Review of antibody Fv variants against a Photobacterium KTSC domain-containing protein

Target, the KTSC domain-containing protein: MINWITVESNSIRKVGYNETKNELYVDMGQRQPYCVFSEVSKYAFYHFASAESIEDHFNSHIKPVYSQVIV

Starting Fv: VH: QVQLQQSGPRLVRPSQTLSLTCAISGDSVTSSRIAWSWIRQSPSRGLEWLGRTLYVSKWLNDYAVSVKSRITVNPDTSRNQFTLQLNSVTPEDTALYYCAREVLIEYSFILDYWGQGTLVTVSS VL: QSALTQPASVSGSPGQSITISCTGTSSDSKYMDTATWYQQHPDKAPKVLLYYVSERASGVSSRFSGSKSGNTASLTISGLQAEDQADYHCSSEDGNDNPVFGGGTKLTVL

This is the structural model for those sequences.
Amino acid sequence: MINWITVESNSIRKVGYNETKNELYVDMGQRQPYCVFSEVSKYAFYHFASAESIEDHFNSHIKPVYSQVIV
Amino acid sequence: QVQLQQSGPRLVRPSQTLSLTCAISGDSVTSSRIAWSWIRQSPSRGLEWLGRTLYVSKWLNDYAVSVKSRITVNPDTSRNQFTLQLNSVTPEDTALYYCAREVLIEYSFILDYWGQGTLVTVSS
Amino acid sequence: QSALTQPASVSGSPGQSITISCTGTSSDSKYMDTATWYQQHPDKAPKVLLYYVSERASGVSSRFSGSKSGNTASLTISGLQAEDQADYHCSSEDGNDNPVFGGGTKLTVL
Repeated sequence: MINWITVESNSIRKVGYNETKNELYVDMGQRQPYCVFSEVSKYAFYHFASAESIEDHFNSHIKPVYSQVIV
Repeated sequence: QVQLQQSGPRLVRPSQTLSLTCAISGDSVTSSRIAWSWIRQSPSRGLEWLGRTLYVSKWLNDYAVSVKSRITVNPDTSRNQFTLQLNSVTPEDTALYYCAREVLIEYSFILDYWGQGTLVTVSS
Repeated sequence: QSALTQPASVSGSPGQSITISCTGTSSDSKYMDTATWYQQHPDKAPKVLLYYVSERASGVSSRFSGSKSGNTASLTISGLQAEDQADYHCSSEDGNDNPVFGGGTKLTVL
């Protein structure tokens, strides 16, 4: 089950987390597949979802740190 | 200073629902990067984390696998408190119950403030 | 059975150093990277001592130190004092990233 949170951001619509697979989902909108990152703890998801700037956190703490899963 | 004050019945009959309340002062149940949890302690099992609630643009819950089918942790923003409900209790649910504040740090939560504890006995 | 194994009891004399171990059963030792230690005096709630293996919580004496080797975290208390007599609990996460506690260790100061 994926916990989805709608966020306020210019480029990111919502952020989701699959607890069973430890996967982070980032919905960039624009009718694209979600960006999916592997080996993301629920704590990293909580940090991301509660960030002052979702975009800054994504670009500094998510994208460069975690591997994307090919979907 | 953050303080957690517990209340609720100390005796519950088997098959009933155990309900406890934790009132928060010095912080808000909706505080950013804070979660609110229940832990219990018994001689046979030691400390056992039960579950949490936290507000991240909506309310989310995490529950221990051992109780996931029977537990609910609910916030009450109007009273600045949160509750534990544990359904279908048996004598094995007899324990000292604590509420606690969890602070989100980089990889985990730290339980930095605890309530006073409530000894709940499940017995006929 | 706890996923974290601690000795049931340890003892020491004032001024000595003692070490309490906490061993995880997970093959992925990264779960012990968040090892946390709590001190609990009789009739009181636990109090956090260390987190992230070795980081001391605010106000905690430098007599308390922590380390990790593989799946085993260790709490060391140097210069043992009578007030250190308490139960000590380690904590980490299970496979769902939820907190899990060890069985606890009773420290007796003789």

The site centred on a helical stretch of the target that presented K42, Y43, Y46 and H47, with strand residues W4 and I5 to one side. In the starting design, heavy CDR-H2 lay over the target's Y46, A49, S50 and I5, heavy CDR-H3 covered its Y43, Y46 and H47, and light CDR-L3 met its S41, K42 and Y43.

All structures and effects on binding described here came from computation, not experiment. Numbering is sequential along each chain and follows no antibody scheme. Binder residues are marked heavy or light, and unmarked residues belong to the target.

1. Changing L to Y at heavy position 54, with S to Y at heavy position 108, made predicted binding weaker than in the starting design. Heavy L54 in CDR-H2 had packed against Y46, while heavy S108 in CDR-H3 had only grazed Y43. The variant could not be placed reliably on the target. Either ring may have crowded the target's tyrosines, but the two edits could not be judged separately.

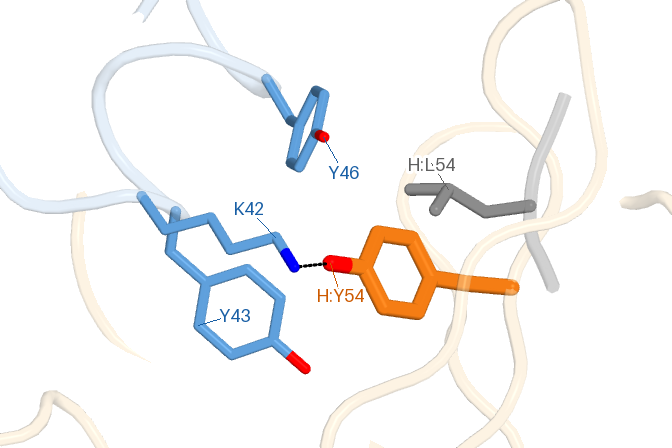
Heavy L to Y at position 54 beside target K42, Y43 and Y46, with the old side chain gray, the new one orange and target residues blue. Throughout, dashed lines are the polar contacts of just the one model drawn; the description keeps to bonds found in a majority of the models.

2. L to Q at heavy position 54, on its own, seemed to hurt predicted binding. No dependable bound structure emerged. Leucine had offered a nonpolar surface to the ring of Y46, and a polar amide was probably a poor substitute.

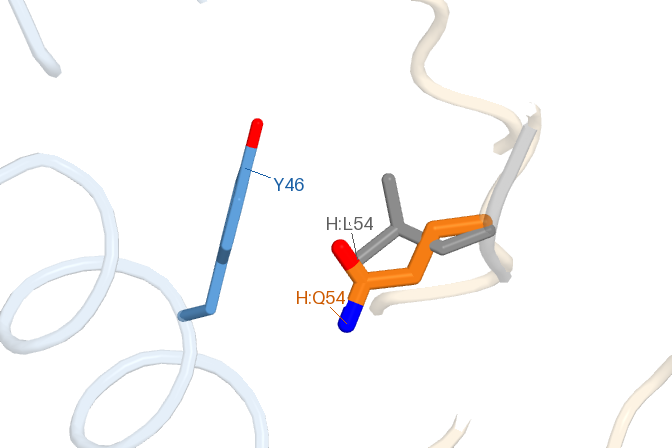
Heavy L to Q at position 54 near target Y46, with the variant laid onto the earlier design's pose.

3. The variant with E to Q at light position 93 was built from the starting design, still the current lead, and was predicted to bind about as well. Both side chains rested against Y43 from CDR-L3. They are nearly the same shape, which suggested that the negative charge added little in this setting.

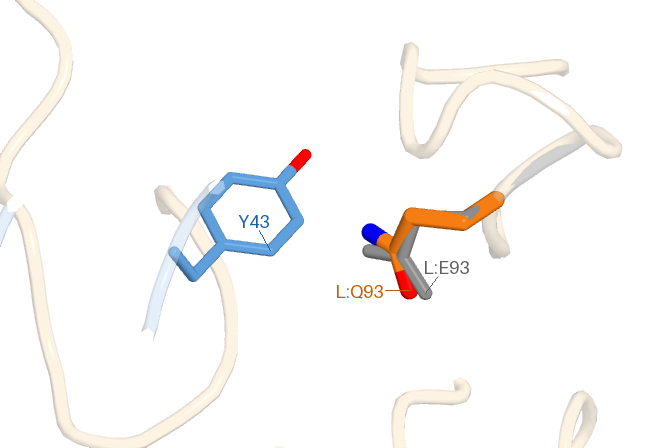
Light E to Q at position 93 beside target Y43.

4. Changing Y to D at heavy position 107, with N to P at light position 98, made predicted binding much stronger. Heavy Y107 had only brushed Y43, and the aspartate did little more, skimming S41 and Y43. Light N98 had hydrogen-bonded to K42, whereas the proline made no lasting target contact. Light N96 and light D97 also lost contacts with K42, but heavy R52 and light E93 each gained a hydrogen bond to Y43, and the backbone of heavy E106 gained one to H47. The benefit therefore looked indirect, perhaps a reshaping or stiffening of the two CDR3 loops, and neither edit could be credited alone. Both were carried forward in the current lead.

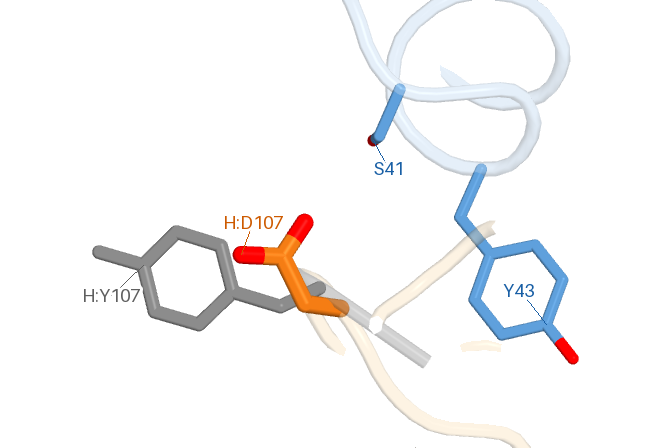
Heavy Y to D at position 107 near target S41 and Y43.

5. G to Q at light position 95 appeared to hurt modelled binding badly. In the current lead, this glycine formed backbone-to-backbone hydrogen bonds with K42 and Y43, but the variant's placement was uncertain. Glycine allows close approach and backbone angles that other residues disfavor, and a side chain may have prevented either.

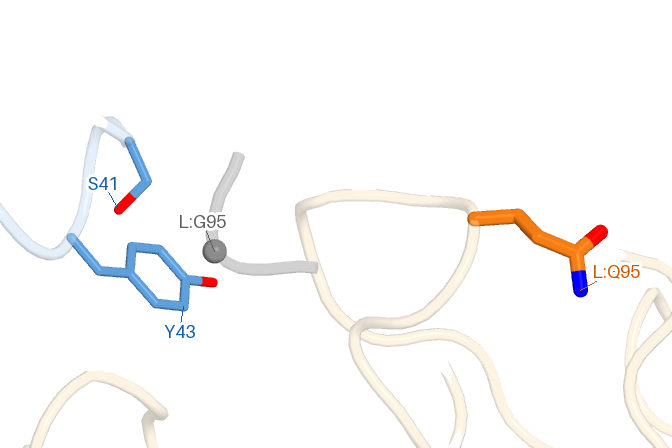
Light G to Q at position 95 near target S41 and Y43, with the variant laid onto the earlier design's pose.

6. A variant with E to Q at light position 93 was built again, this time from the current lead, and was predicted to be a far weaker binder. The glutamate now both packed against Y43 and hydrogen-bonded to it, whereas glutamine hardly reached it. The bond from heavy R52 to Y43 and both backbone bonds of light G95 also disappeared, although new bonds joined heavy R33 to H47 and the light D97 backbone to Y43. The contrast with variant 3 suggested that the cost lay in disturbing this wider network.

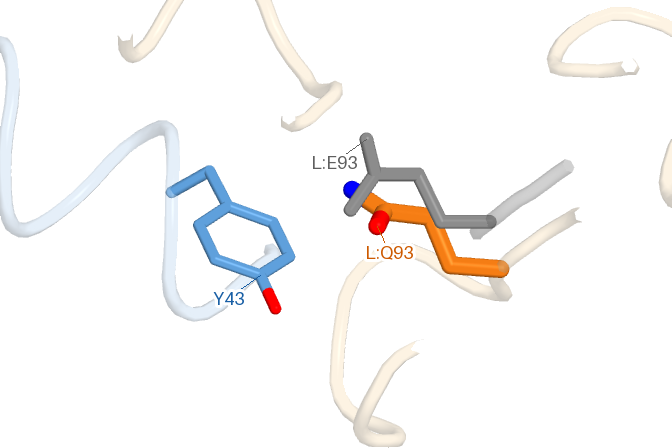
Light E to Q at position 93 beside target Y43.

7. Changing S to G at heavy position 108 made computed binding weaker. Neither residue had more than a glancing contact with Y43, so direct contacts did not explain the result. Elsewhere, heavy R52 and light G95 lost their hydrogen bonds to Y43, and H47 exchanged the heavy E106 backbone for heavy R33 and the heavy I105 backbone as partners. Glycine may have loosened CDR-H3 enough to shift its neighbours.

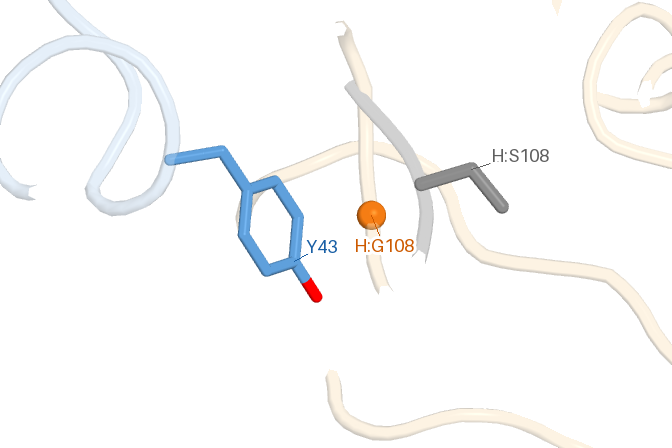
Heavy S to G at position 108 near target Y43.

8. R to L at heavy position 52 seemed to do great harm to predicted binding. The arginine had hydrogen-bonded to Y43, while leucine held no steady contact with the target, and light E93 lost its own bond to Y43. Leucine is shorter and has no side-chain hydrogen-bond donor, so it probably could not sustain the polar contacts around this tyrosine.

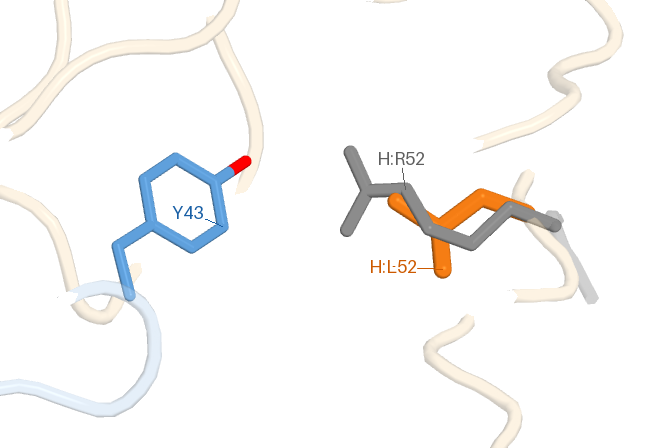
Heavy R to L at position 52 near target Y43.

9. The variant with L to W at heavy position 54 and F to L at heavy position 109 was predicted to bind far more weakly than the current lead. Heavy L54 had lain against Y46, and heavy F109 against both Y43 and Y46. With no trustworthy pose, the new contacts were unknown. Tryptophan may have been too bulky, leucine too small, or both.

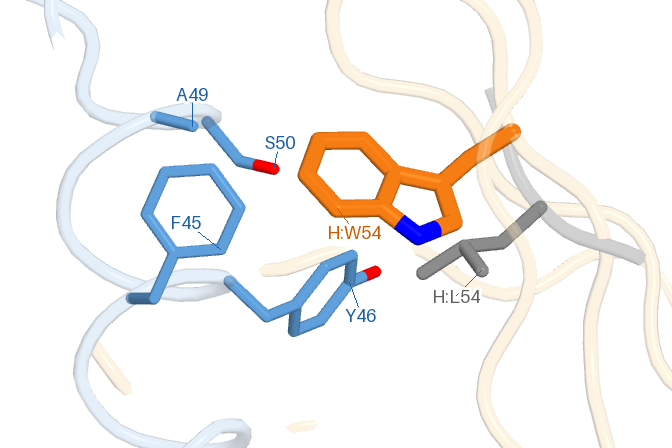
Heavy L to W at position 54 among target F45, Y46, A49 and S50.

10. Changing S to D at heavy position 108 made predicted binding much weaker. The serine had scarcely touched Y43, and the variant gave no reliable structure to compare. Since glycine had also fared worse, a small, neutral side chain here may have helped the loop keep its shape.

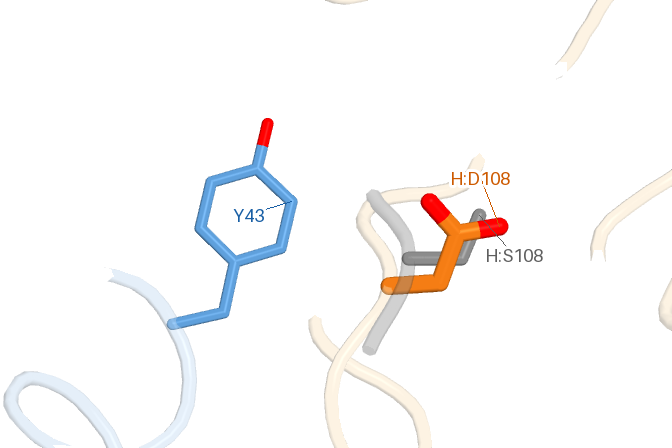
Heavy S to D at position 108 near target Y43, with the variant laid onto the earlier design's pose.

11. F to V at heavy position 109 appeared to hurt modelled binding. Phenylalanine had spanned Y43 and Y46, but valine reached only Y43, and heavy L104 came away from Y43 and H47. Heavy R52 gained packing against Y43 and the hydrogen bonds to H47 rearranged, apparently without making up for the missing ring.

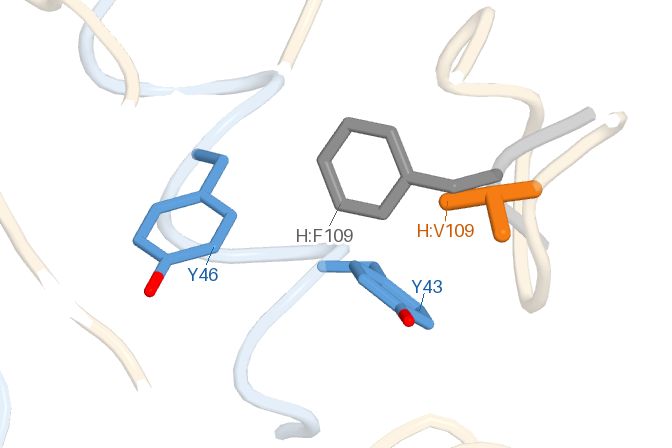
Heavy F to V at position 109 beside target Y43 and Y46.

12. The variant with V to I at heavy position 56 was built from the current lead and was predicted to be the stronger binder. Valine had packed against A49 and S50, and isoleucine kept both while adding I5 and Y46. One more carbon probably filled nonpolar space between the target's helix and strand. The edit joined the current lead.

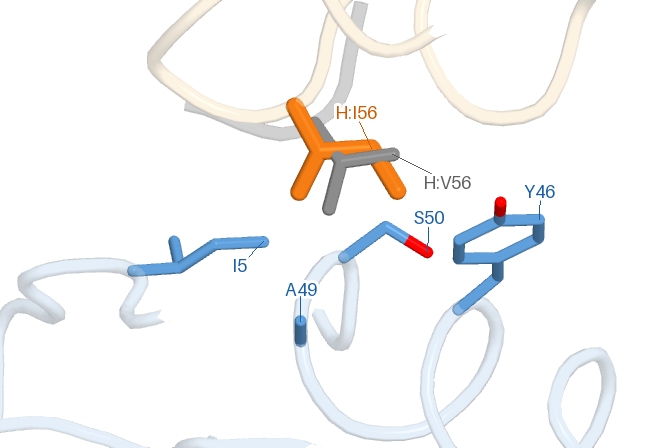
Heavy V to I at position 56 among target I5, Y46, A49 and S50.

13. Changing S to H at heavy position 32, with R to N at heavy position 52, made computed binding much weaker. In CDR-H1, histidine packed against S50, which serine had only grazed. Asparagine, however, kept neither the arginine's hydrogen bond to Y43 nor its packing there. Heavy D62 also lost its hold on Y46, as did heavy L104 on H47. Variant 8 pointed to the missing arginine as the likelier cause, though the histidine was not tested alone.

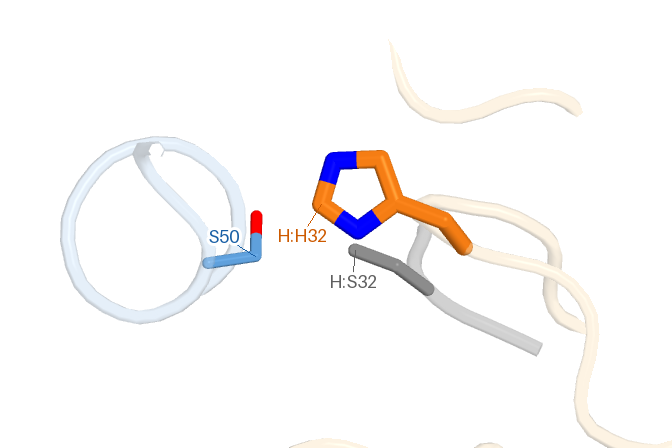
Heavy S to H at position 32 beside target S50.

14. L to F at heavy position 60 seemed to help predicted binding. Leucine had packed against Y46 alone, whereas phenylalanine reached N3, I5, F45 and Y46. Heavy S32 gained a hydrogen bond to the S50 backbone, and heavy K58 lost one to the W4 backbone. The broad ring probably covered more of the largely nonpolar patch beside heavy I56. This variant became the current lead.

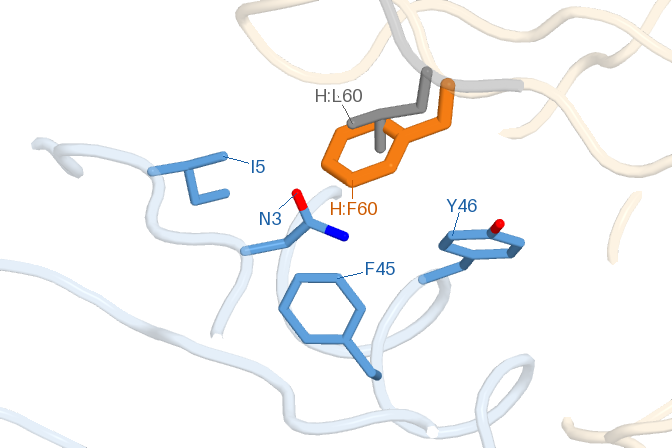
Heavy L to F at position 60 among target N3, I5, F45 and Y46.

15. The variant with E to Q at light position 93, built from this current lead, was predicted to be neither clearly stronger nor weaker. As in variant 6, glutamine gave up the hydrogen bond and most of the contact with Y43, while the light D97 backbone gained a bond to it. This time heavy R52 and light G95 kept their bonds, which suggested that these mattered more than the glutamate's own. The edit was not kept.

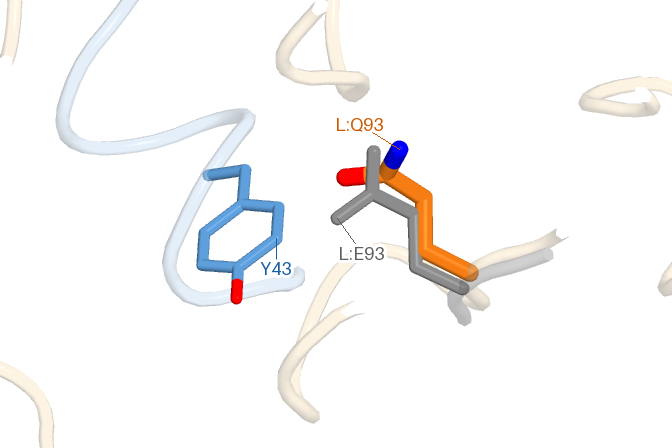
Light E to Q at position 93 beside target Y43.

The best design overall was variant 14, which had a confidently modelled interface and was predicted to bind far more strongly than the start. It carried V to I at heavy position 56, L to F at heavy position 60, Y to D at heavy position 107 and N to P at light position 98.

Final Fv: VH: QVQLQQSGPRLVRPSQTLSLTCAISGDSVTSSRIAWSWIRQSPSRGLEWLGRTLYISKWFNDYAVSVKSRITVNPDTSRNQFTLQLNSVTPEDTALYYCAREVLIEDSFILDYWGQGTLVTVSS VL: QSALTQPASVSGSPGQSITISCTGTSSDSKYMDTATWYQQHPDKAPKVLLYYVSERASGVSSRFSGSKSGNTASLTISGLQAEDQADYHCSSEDGNDPPVFGGGTKLTVL

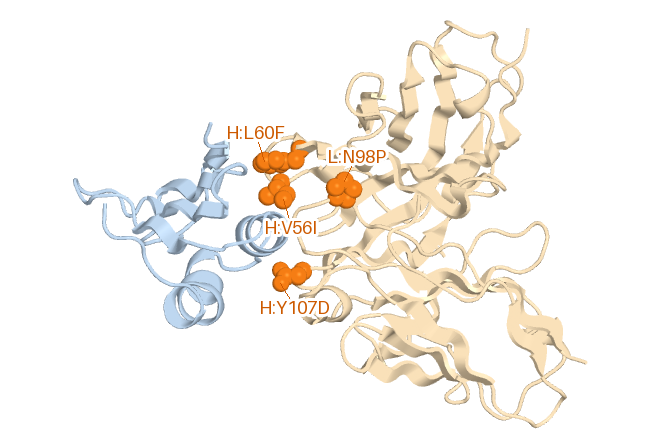
The whole final complex, with the target pale blue, the binder pale orange and the side chains that differ from the start as orange spheres.

For this target, the predictions favored nonpolar cover around Y46: leucine at heavy 54, an aromatic ring at heavy 109 that also reached Y43, and isoleucine at heavy 56 and phenylalanine at heavy 60 across the patch formed by I5, F45, A49 and S50. Around Y43 they favored arginine's long hydrogen-bonding side chain at heavy 52 and glycine at light 95 for backbone pairing, supported by serine at heavy 108 and the pair of heavy D107 and light P98. Glutamate was the safer choice at light 93, although its value depended on the surrounding design. Heavy R33 bonding to H47 and S50, heavy D62 in a salt bridge with K42, and heavy L104 against Y46 and H47 also formed part of the interface, but were never varied. The predictions argued against a polar replacement at heavy 54, and possibly a large ring there, as well as shorter side chains at heavy 52 or 109, glutamine at light 95, and glycine or aspartate at heavy 108.